The target is a PilZ domain-containing protein from Hydrogenovibrio.

Target sequence: MLFNNPSVHTERAARVRGQTVTVDAVLTEISISGVVVISPKRASIGTRVEVFFEIPAKGYFRELSTTGFVEHFHSADNGFLLGIRFEDVPDEIKDYIQDFIDYKERLHQLGKKTHHKPDNS

Starting nanobody, numbered sequentially along the chain: QVQLQESGGGLVAAGGSLRLSCAASGNFDSRFVFGWYRQAPGKERELVASIGVLGLAKYADSVKGRFTISRDNAKNTVYLAMASLKPEDTAVYYCAAGLLRIGGILLTNPSSYDYWGQGTQVTVSS

In silico complex, binder last:
């Protein structure tokens, strides 16, 4: 669960663009309401950011751009964990994110049935 | 308003190499994504390579392992390094750019690209 919605864990390239700084980050969790990233730089709660990431959705790899606000941050061994709640996400983008979540859930269920390594990507 | 100018095309022997450049000018935004397309006589325009805001590259199966797309955001320039060239690579090569806005972009769809260069001819002799 992320921001009261079903979420999946992943490890994908991301970029976070603030007003003065843009950093390369790692997307680690996604729901239709937000993301978690590992960032080399901290950000204050309430900071408005643009987030770029790529997911497979509806048959294609889709590069997506969303805006949101930092709601959580924590120090971690490899940077700063930022929880970013989306603002005003278009329905099309929610559909792409939901399709990615459904895909990852199908792979997880297949892994349970076949008793092979979990798919964390 | 973005203008794209390709360079580096020409005639090369099979097995040879070329490096195409695409200079972007005008109202440039760091959210631009780029693609290289090609069109041979009598064929439809096809994607060769694309590169997104994140620097992640995609390639057509026919060029994987031989071609490399890259971008230099400081110079507003995109490159296509082509190696082990074959006569089948003979085509006009087009640089394309699209703006990634709130929403998304499909790098493999030519309608995603708002700006196109004039093209540069690549001819690979047998």

All structures and binding effects described here were computed, and none was measured.

## Design 1: positions 105 and 106

The first design combined Ile105→Val and Leu106→Lys in the binder's CDR3. Ile105 had hydrogen-bonded backbone to backbone with the target's Glu63, and Leu106 had rested against its Tyr60. Predicted affinity was lower than at the start, and no reliable pose emerged. Lost hydrophobic contact may have mattered, though neither change was tested alone.

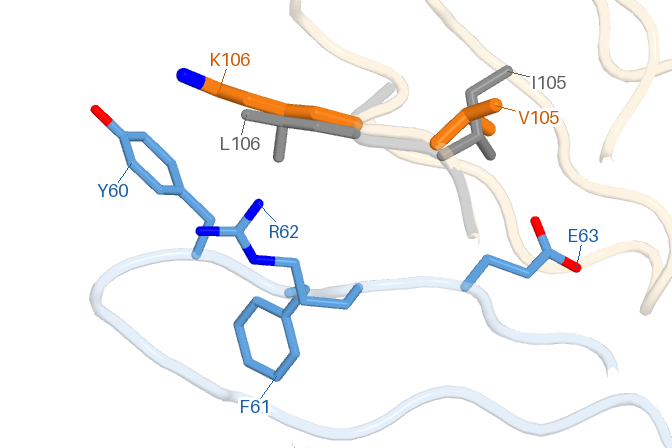
Ile105→Val and Leu106→Lys near the target's Tyr60 and Glu63, with old side chains gray, new ones orange and target residues blue. The close-ups each come from a single predicted structure, whose polar contacts are dashed; a bond that most other predictions lack is treated as absent in the text.

## Design 2: position 53

Val53→Leu altered a CDR2 residue that nestled against the target's Arg15, Phe52 and Glu63, hydrogen-bonding to Arg15 and Glu63 through its backbone. The change was predicted to impair binding, and the pose became uncertain. Leucine is also hydrophobic, so its extra length may have been the difficulty.

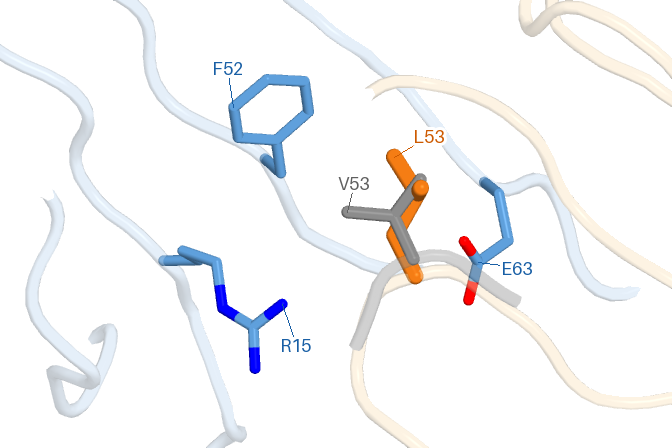
Val53→Leu with the target's Arg15, Phe52 and Glu63.

## Design 3: position 101

In CDR3, Arg101→Lys replaced a residue that only grazed the target's Ser65. Predicted affinity was essentially unchanged, and the change was not kept. Lysine grazed Ser65 too, while the binder's Ile102 lost contact with the target's Thr66. Either positive side chain seemed acceptable at this peripheral position.

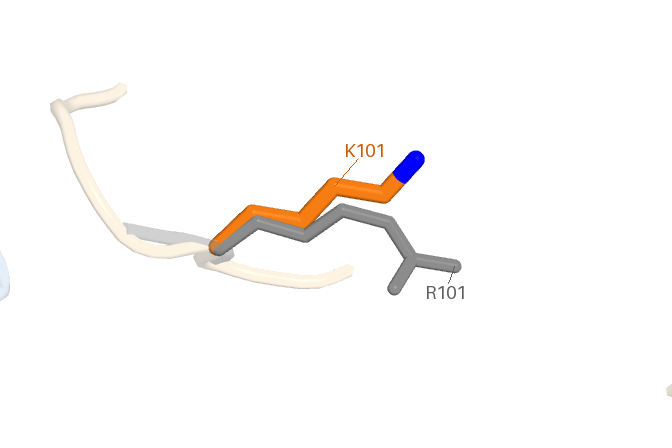
Arg101→Lys, with no target residue close enough to be drawn.

## Design 4: position 56

Leu56→Ser shortened a CDR2 side chain that lay against the target's Glu54. The result was a poorer predicted binder, without a dependable pose. Small, polar serine perhaps could not supply leucine's nonpolar cover.

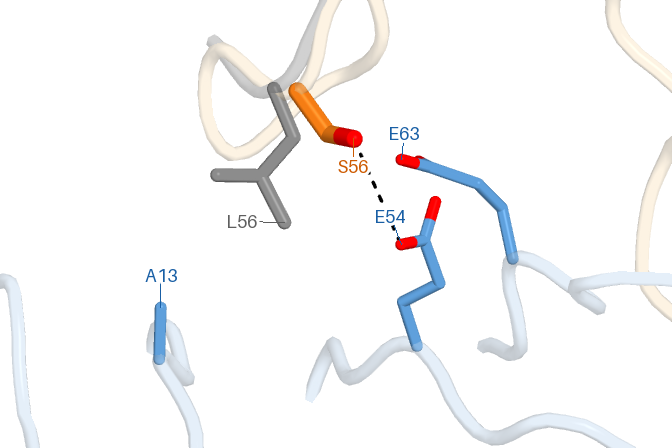
Leu56→Ser with the target's Ala13, Glu54 and Glu63.

## Design 5: position 53

Val53→Met returned to the binder's contact with the target's Arg15, Phe52 and Glu63. This design was expected to be a weaker binder and could not be placed reliably. Methionine's flexibility apparently did not make up for its length.

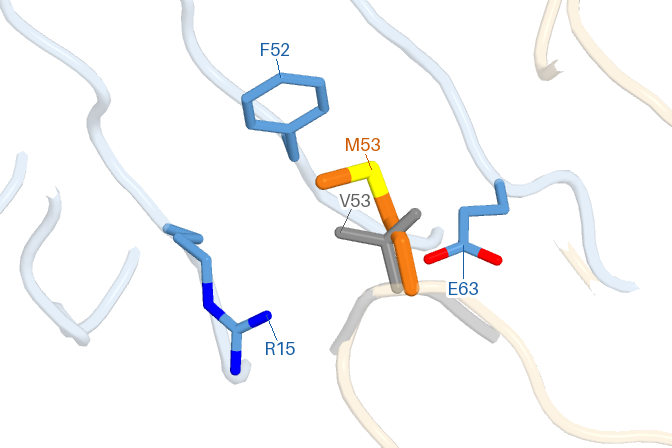
Val53→Met with the target's Arg15, Phe52 and Glu63.

## Design 6: position 108

Thr108→Arg lengthened a CDR3 residue that scarcely reached the target's Tyr60. The change was predicted to improve binding, making this the best design so far. Arginine lay against Tyr60, and the binder's Ile102 gained contact with the target's Thr67. A long, positively charged side chain can sit favorably against an aromatic ring, which may explain the gain.

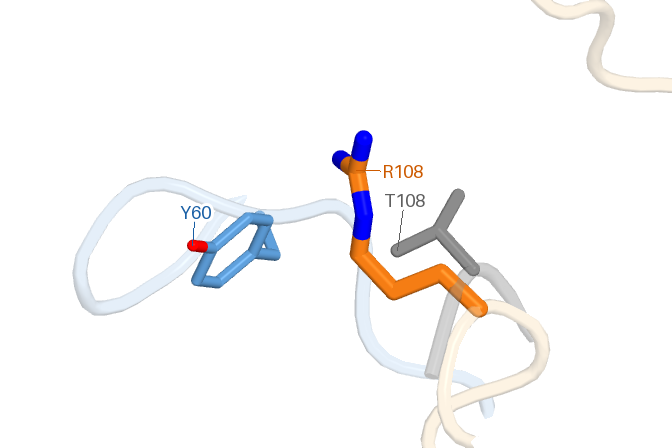
Thr108→Arg beside the target's Tyr60.

## Design 7: positions 58 and 104

Lys58→Arg in CDR2 came with Gly104→Ser in CDR3. Lys58 had formed a salt bridge with the target's Glu54 and touched its Phe61; Gly104 had brushed the target's Glu63, Leu64 and Ile93. Predicted affinity was much higher than for design 6, and both changes were carried forward. Arg58 kept lysine's partners, while Ser104 met Tyr96 on a target helix. Arginine's broader charged group, the added contact or a stiffer loop could each have contributed.

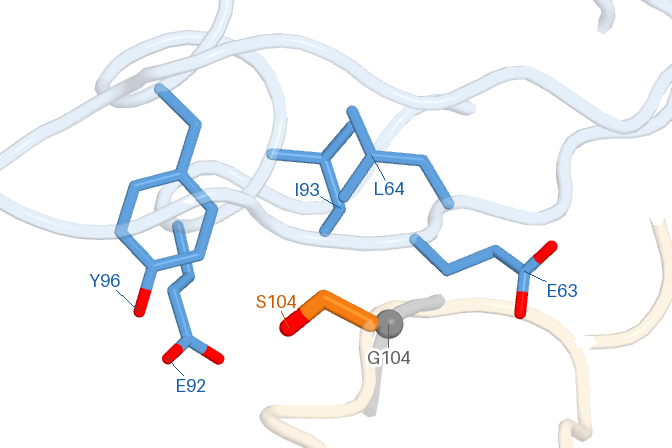
Gly104→Ser with the target's Glu63, Leu64, Glu92, Ile93 and Tyr96.

## Design 8: position 56

Leu56→Asn put an amide where the binder had leaned on the target's Glu54. The design was inferior to design 7 by the score. Asn56 hydrogen-bonded to the target's Glu54 and Glu63, and the binder's Ile105 gained contact with Glu63, but its Leu54 lost a backbone hydrogen bond to that residue. As with serine, polarity seemed unhelpful, perhaps because the new bonds merely replaced bonds to water.

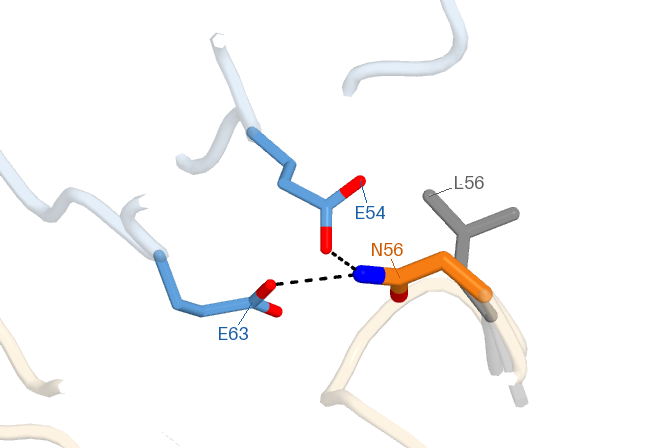
Leu56→Asn with the target's Glu54 and Glu63.

## Design 9: position 108

Arg108→Asp reversed the charge of the binder residue resting on the target's Tyr60. Predicted affinity fell. Aspartate, like the original threonine, hardly reached the ring, suggesting that length mattered; its negative charge may also have suited the site poorly.

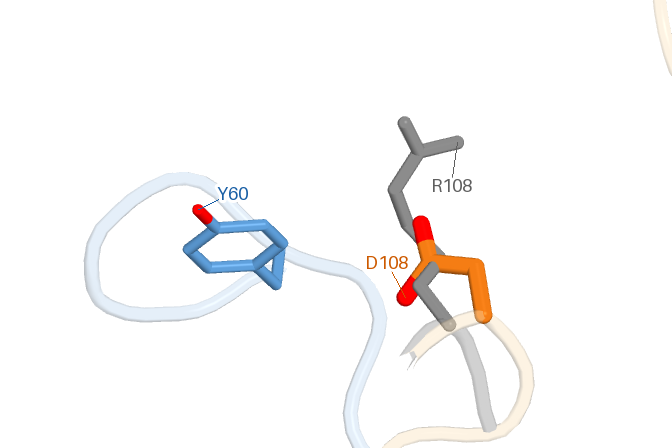
Arg108→Asp beside the target's Tyr60.

## Design 10: positions 31 and 103

Arg31→Pro in CDR1 was paired with Gly103→Val in CDR3. Arg31 had touched the target's Phe52, close to the like charge of its Arg17, and Gly103 had hydrogen-bonded to the backbone of the target's Ser65. The pair was predicted to impair binding severely, and no trustworthy pose was found. Both changes restrict the backbone, so either could have distorted its loop.

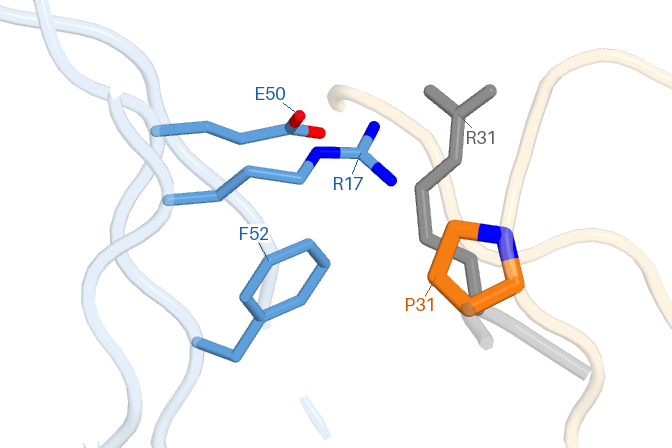
Arg31→Pro with the target's Arg17, Glu50 and Phe52.

## Design 11: positions 58 and 103

Arg58→Val and Gly103→Asn altered the binder's contacts with the target's Glu54 and Phe61, and with its Ser65 backbone, respectively. This was a far poorer predicted binder, and it adopted a different pose. Val58 met the target's Phe52, while Asn103 hydrogen-bonded to its Thr66 and Thr67 and touched its Glu87 and Asp88. Losing the salt bridge, the glycine or both may have undone the earlier arrangement.

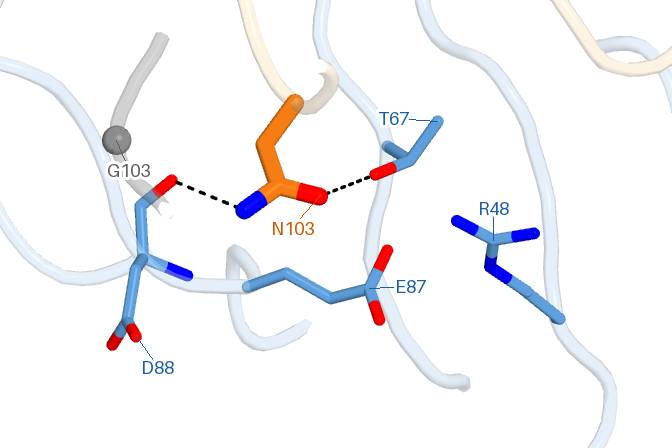
Gly103→Asn with the target's Arg48, Thr67, Glu87 and Asp88, the old binder overlaid on the new pose.

## Design 12: position 100

Leu100→Ile reshaped a CDR3 side chain lying against the target's Phe52, Glu63 and Ser65. Predicted affinity dropped sharply. Isoleucine kept the latter contacts but missed Phe52, and the binder's Val53 no longer rested against the target's Arg15. Branching nearer the backbone probably spoiled the fit.

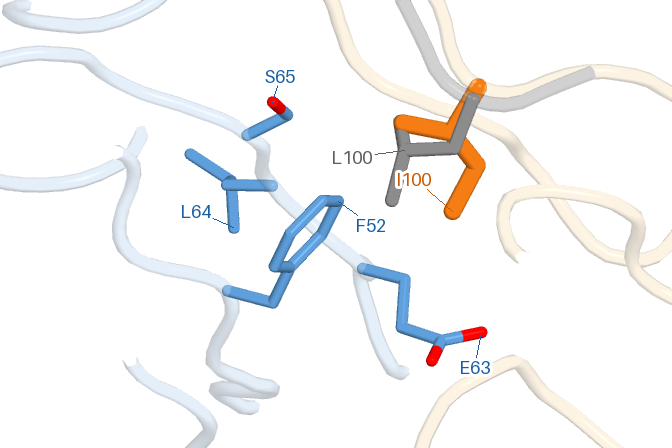
Leu100→Ile with the target's Phe52, Glu63, Leu64 and Ser65.

## Design 13: position 53

Val53→Lys introduced a charge where the binder met the target's Arg15, Phe52 and Glu63. The design was expected to be a much weaker binder, and its pose was unresolved. Like leucine and methionine, lysine was probably too long, and its charge may have been unwelcome near Arg15.

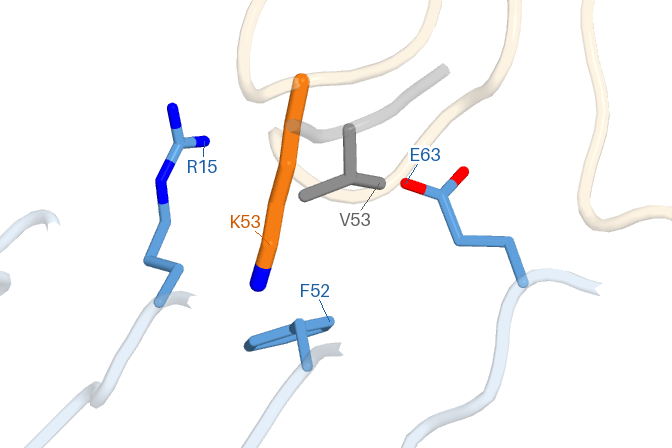
Val53→Lys overlaid on the earlier pose, with the target's Arg15, Phe52 and Glu63.

## Design 14: positions 31 and 104

Arg31→Ile accompanied Ser104→Glu. Arg31 had lain against the target's Phe52 near its Arg17, and Ser104 against its Tyr96. By the score this design was far inferior, and it lacked a credible pose. Glutamate might have been repelled by the target's Glu63 and Glu92, but losing Arg31 could equally have been responsible.

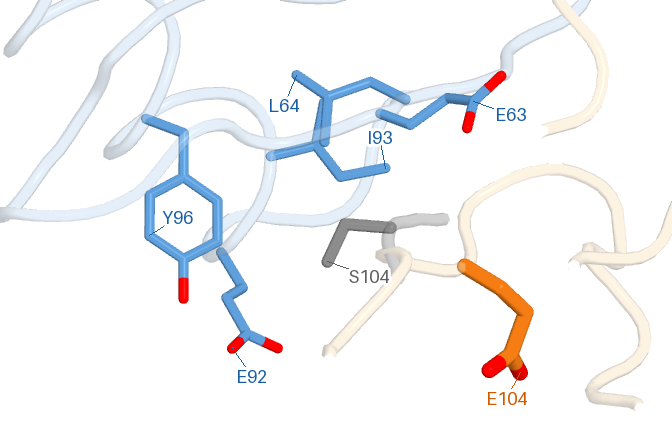
Ser104→Glu with the target's Glu63, Leu64, Glu92, Ile93 and Tyr96.

## Design 15: positions 30 and 56

Ser30→Asp in CDR1 was combined with Leu56→Ile in CDR2. Ser30 had skimmed the target's Arg15 and Arg17, and Leu56 had rested against its Glu54. Predicted affinity was higher than for design 7, so this became the best design so far. Asp30 formed a salt bridge with Arg17, while Ile56 stayed nonpolar but only brushed Glu54. The charge pair was a plausible cause, though it was not tested alone.

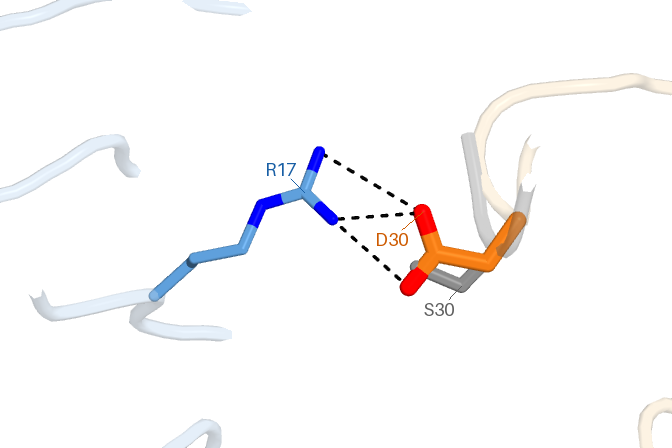
Ser30→Asp beside the target's Arg17.

## Design 16: positions 101 and 102

Arg101→Pro and Ile102→Pro altered adjacent CDR3 residues. Arg101 had grazed the target's Ser65, and Ile102 had touched its Glu50 and Thr67. Against design 15, the pair was predicted to impair binding greatly. The prolines kept those contacts, but the binder's Leu100 lost the target's Phe52, suggesting that a stiffened loop had displaced it.

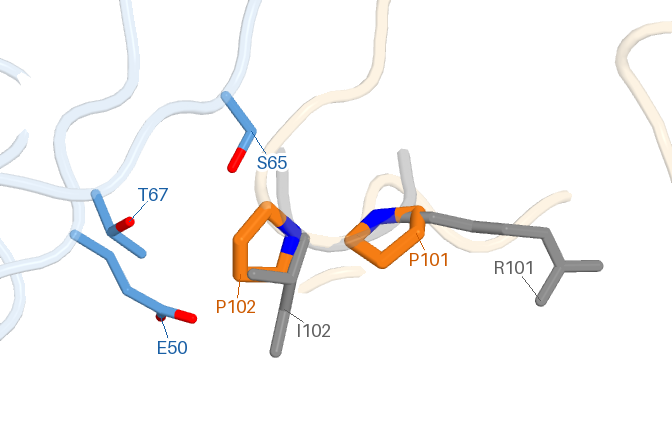
Arg101→Pro and Ile102→Pro with the target's Glu50, Ser65 and Thr67.

## Design 17: positions 100 and 107

Leu100→Arg and Leu107→Met replaced CDR3 leucines. Leu100 had contacted the target's Phe52, Glu63, Leu64 and Ser65, and Leu107 its Tyr60. The result was a poorer predicted binder. Arg100 made a salt bridge and a hydrogen bond with Glu63 but left Phe52, and Met107 left Tyr60, only skimming the target's Arg62 and Tyr96. The binder's Arg31 also came against the target's Arg17. The polar gains apparently did not repay the lost aromatic contacts.

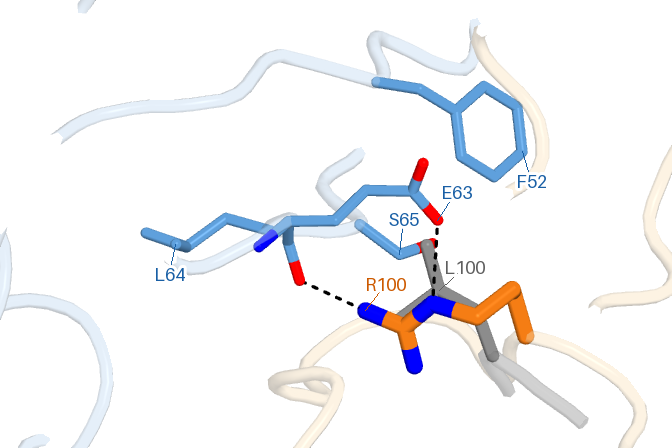
Leu100→Arg with the target's Phe52, Glu63, Leu64 and Ser65.

## What the predictions favor

Design 15 was the best overall, carrying Ser30→Asp, Leu56→Ile, Lys58→Arg, Gly104→Ser and Thr108→Arg. Its predicted affinity was much higher than the starting nanobody's, and its interface was modelled with confidence.

Final sequence: QVQLQESGGGLVAAGGSLRLSCAASGNFDDRFVFGWYRQAPGKERELVASIGVLGIARYADSVKGRFTISRDNAKNTVYLAMASLKPEDTAVYYCAAGLLRIGSILLRNPSSYDYWGQGTQVTVSS

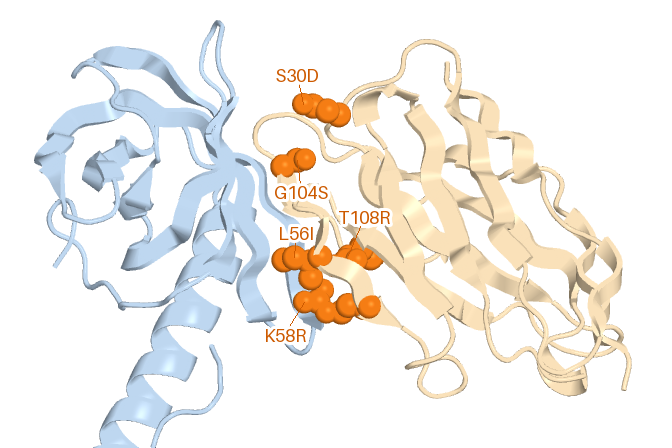
The final complex, with the target pale blue, the binder pale orange and side chains that differ from the start as orange spheres.

The predictions favored a close hydrophobic fit around the target's Phe52, supplied by the binder's compact Val53, Leu54 and Leu100. CDR3 ran along a target strand, with Gly103 and Ser104 bonding to the backbone of the target's Ser65, and Leu106 to that of its Glu63. The binder's Ile105 reached the target's Ile93 and Tyr96, and its Leu107 covered the target's Tyr60.

Complementary charges surrounded these contacts. In the final model, the binder's Asp30 paired with the target's Arg17, Arg31 with its Glu50, Arg58 with its Glu54, and Arg108 with its Glu54 and Glu63.

The predictions disfavored longer side chains at binder position 53, small polar ones at 56, aspartate at 108, and changes that pulled position 100 away from the target's Phe52. Paired changes also argued, less specifically, against prolines at 101 and 102 and against replacing Arg31 or Gly103.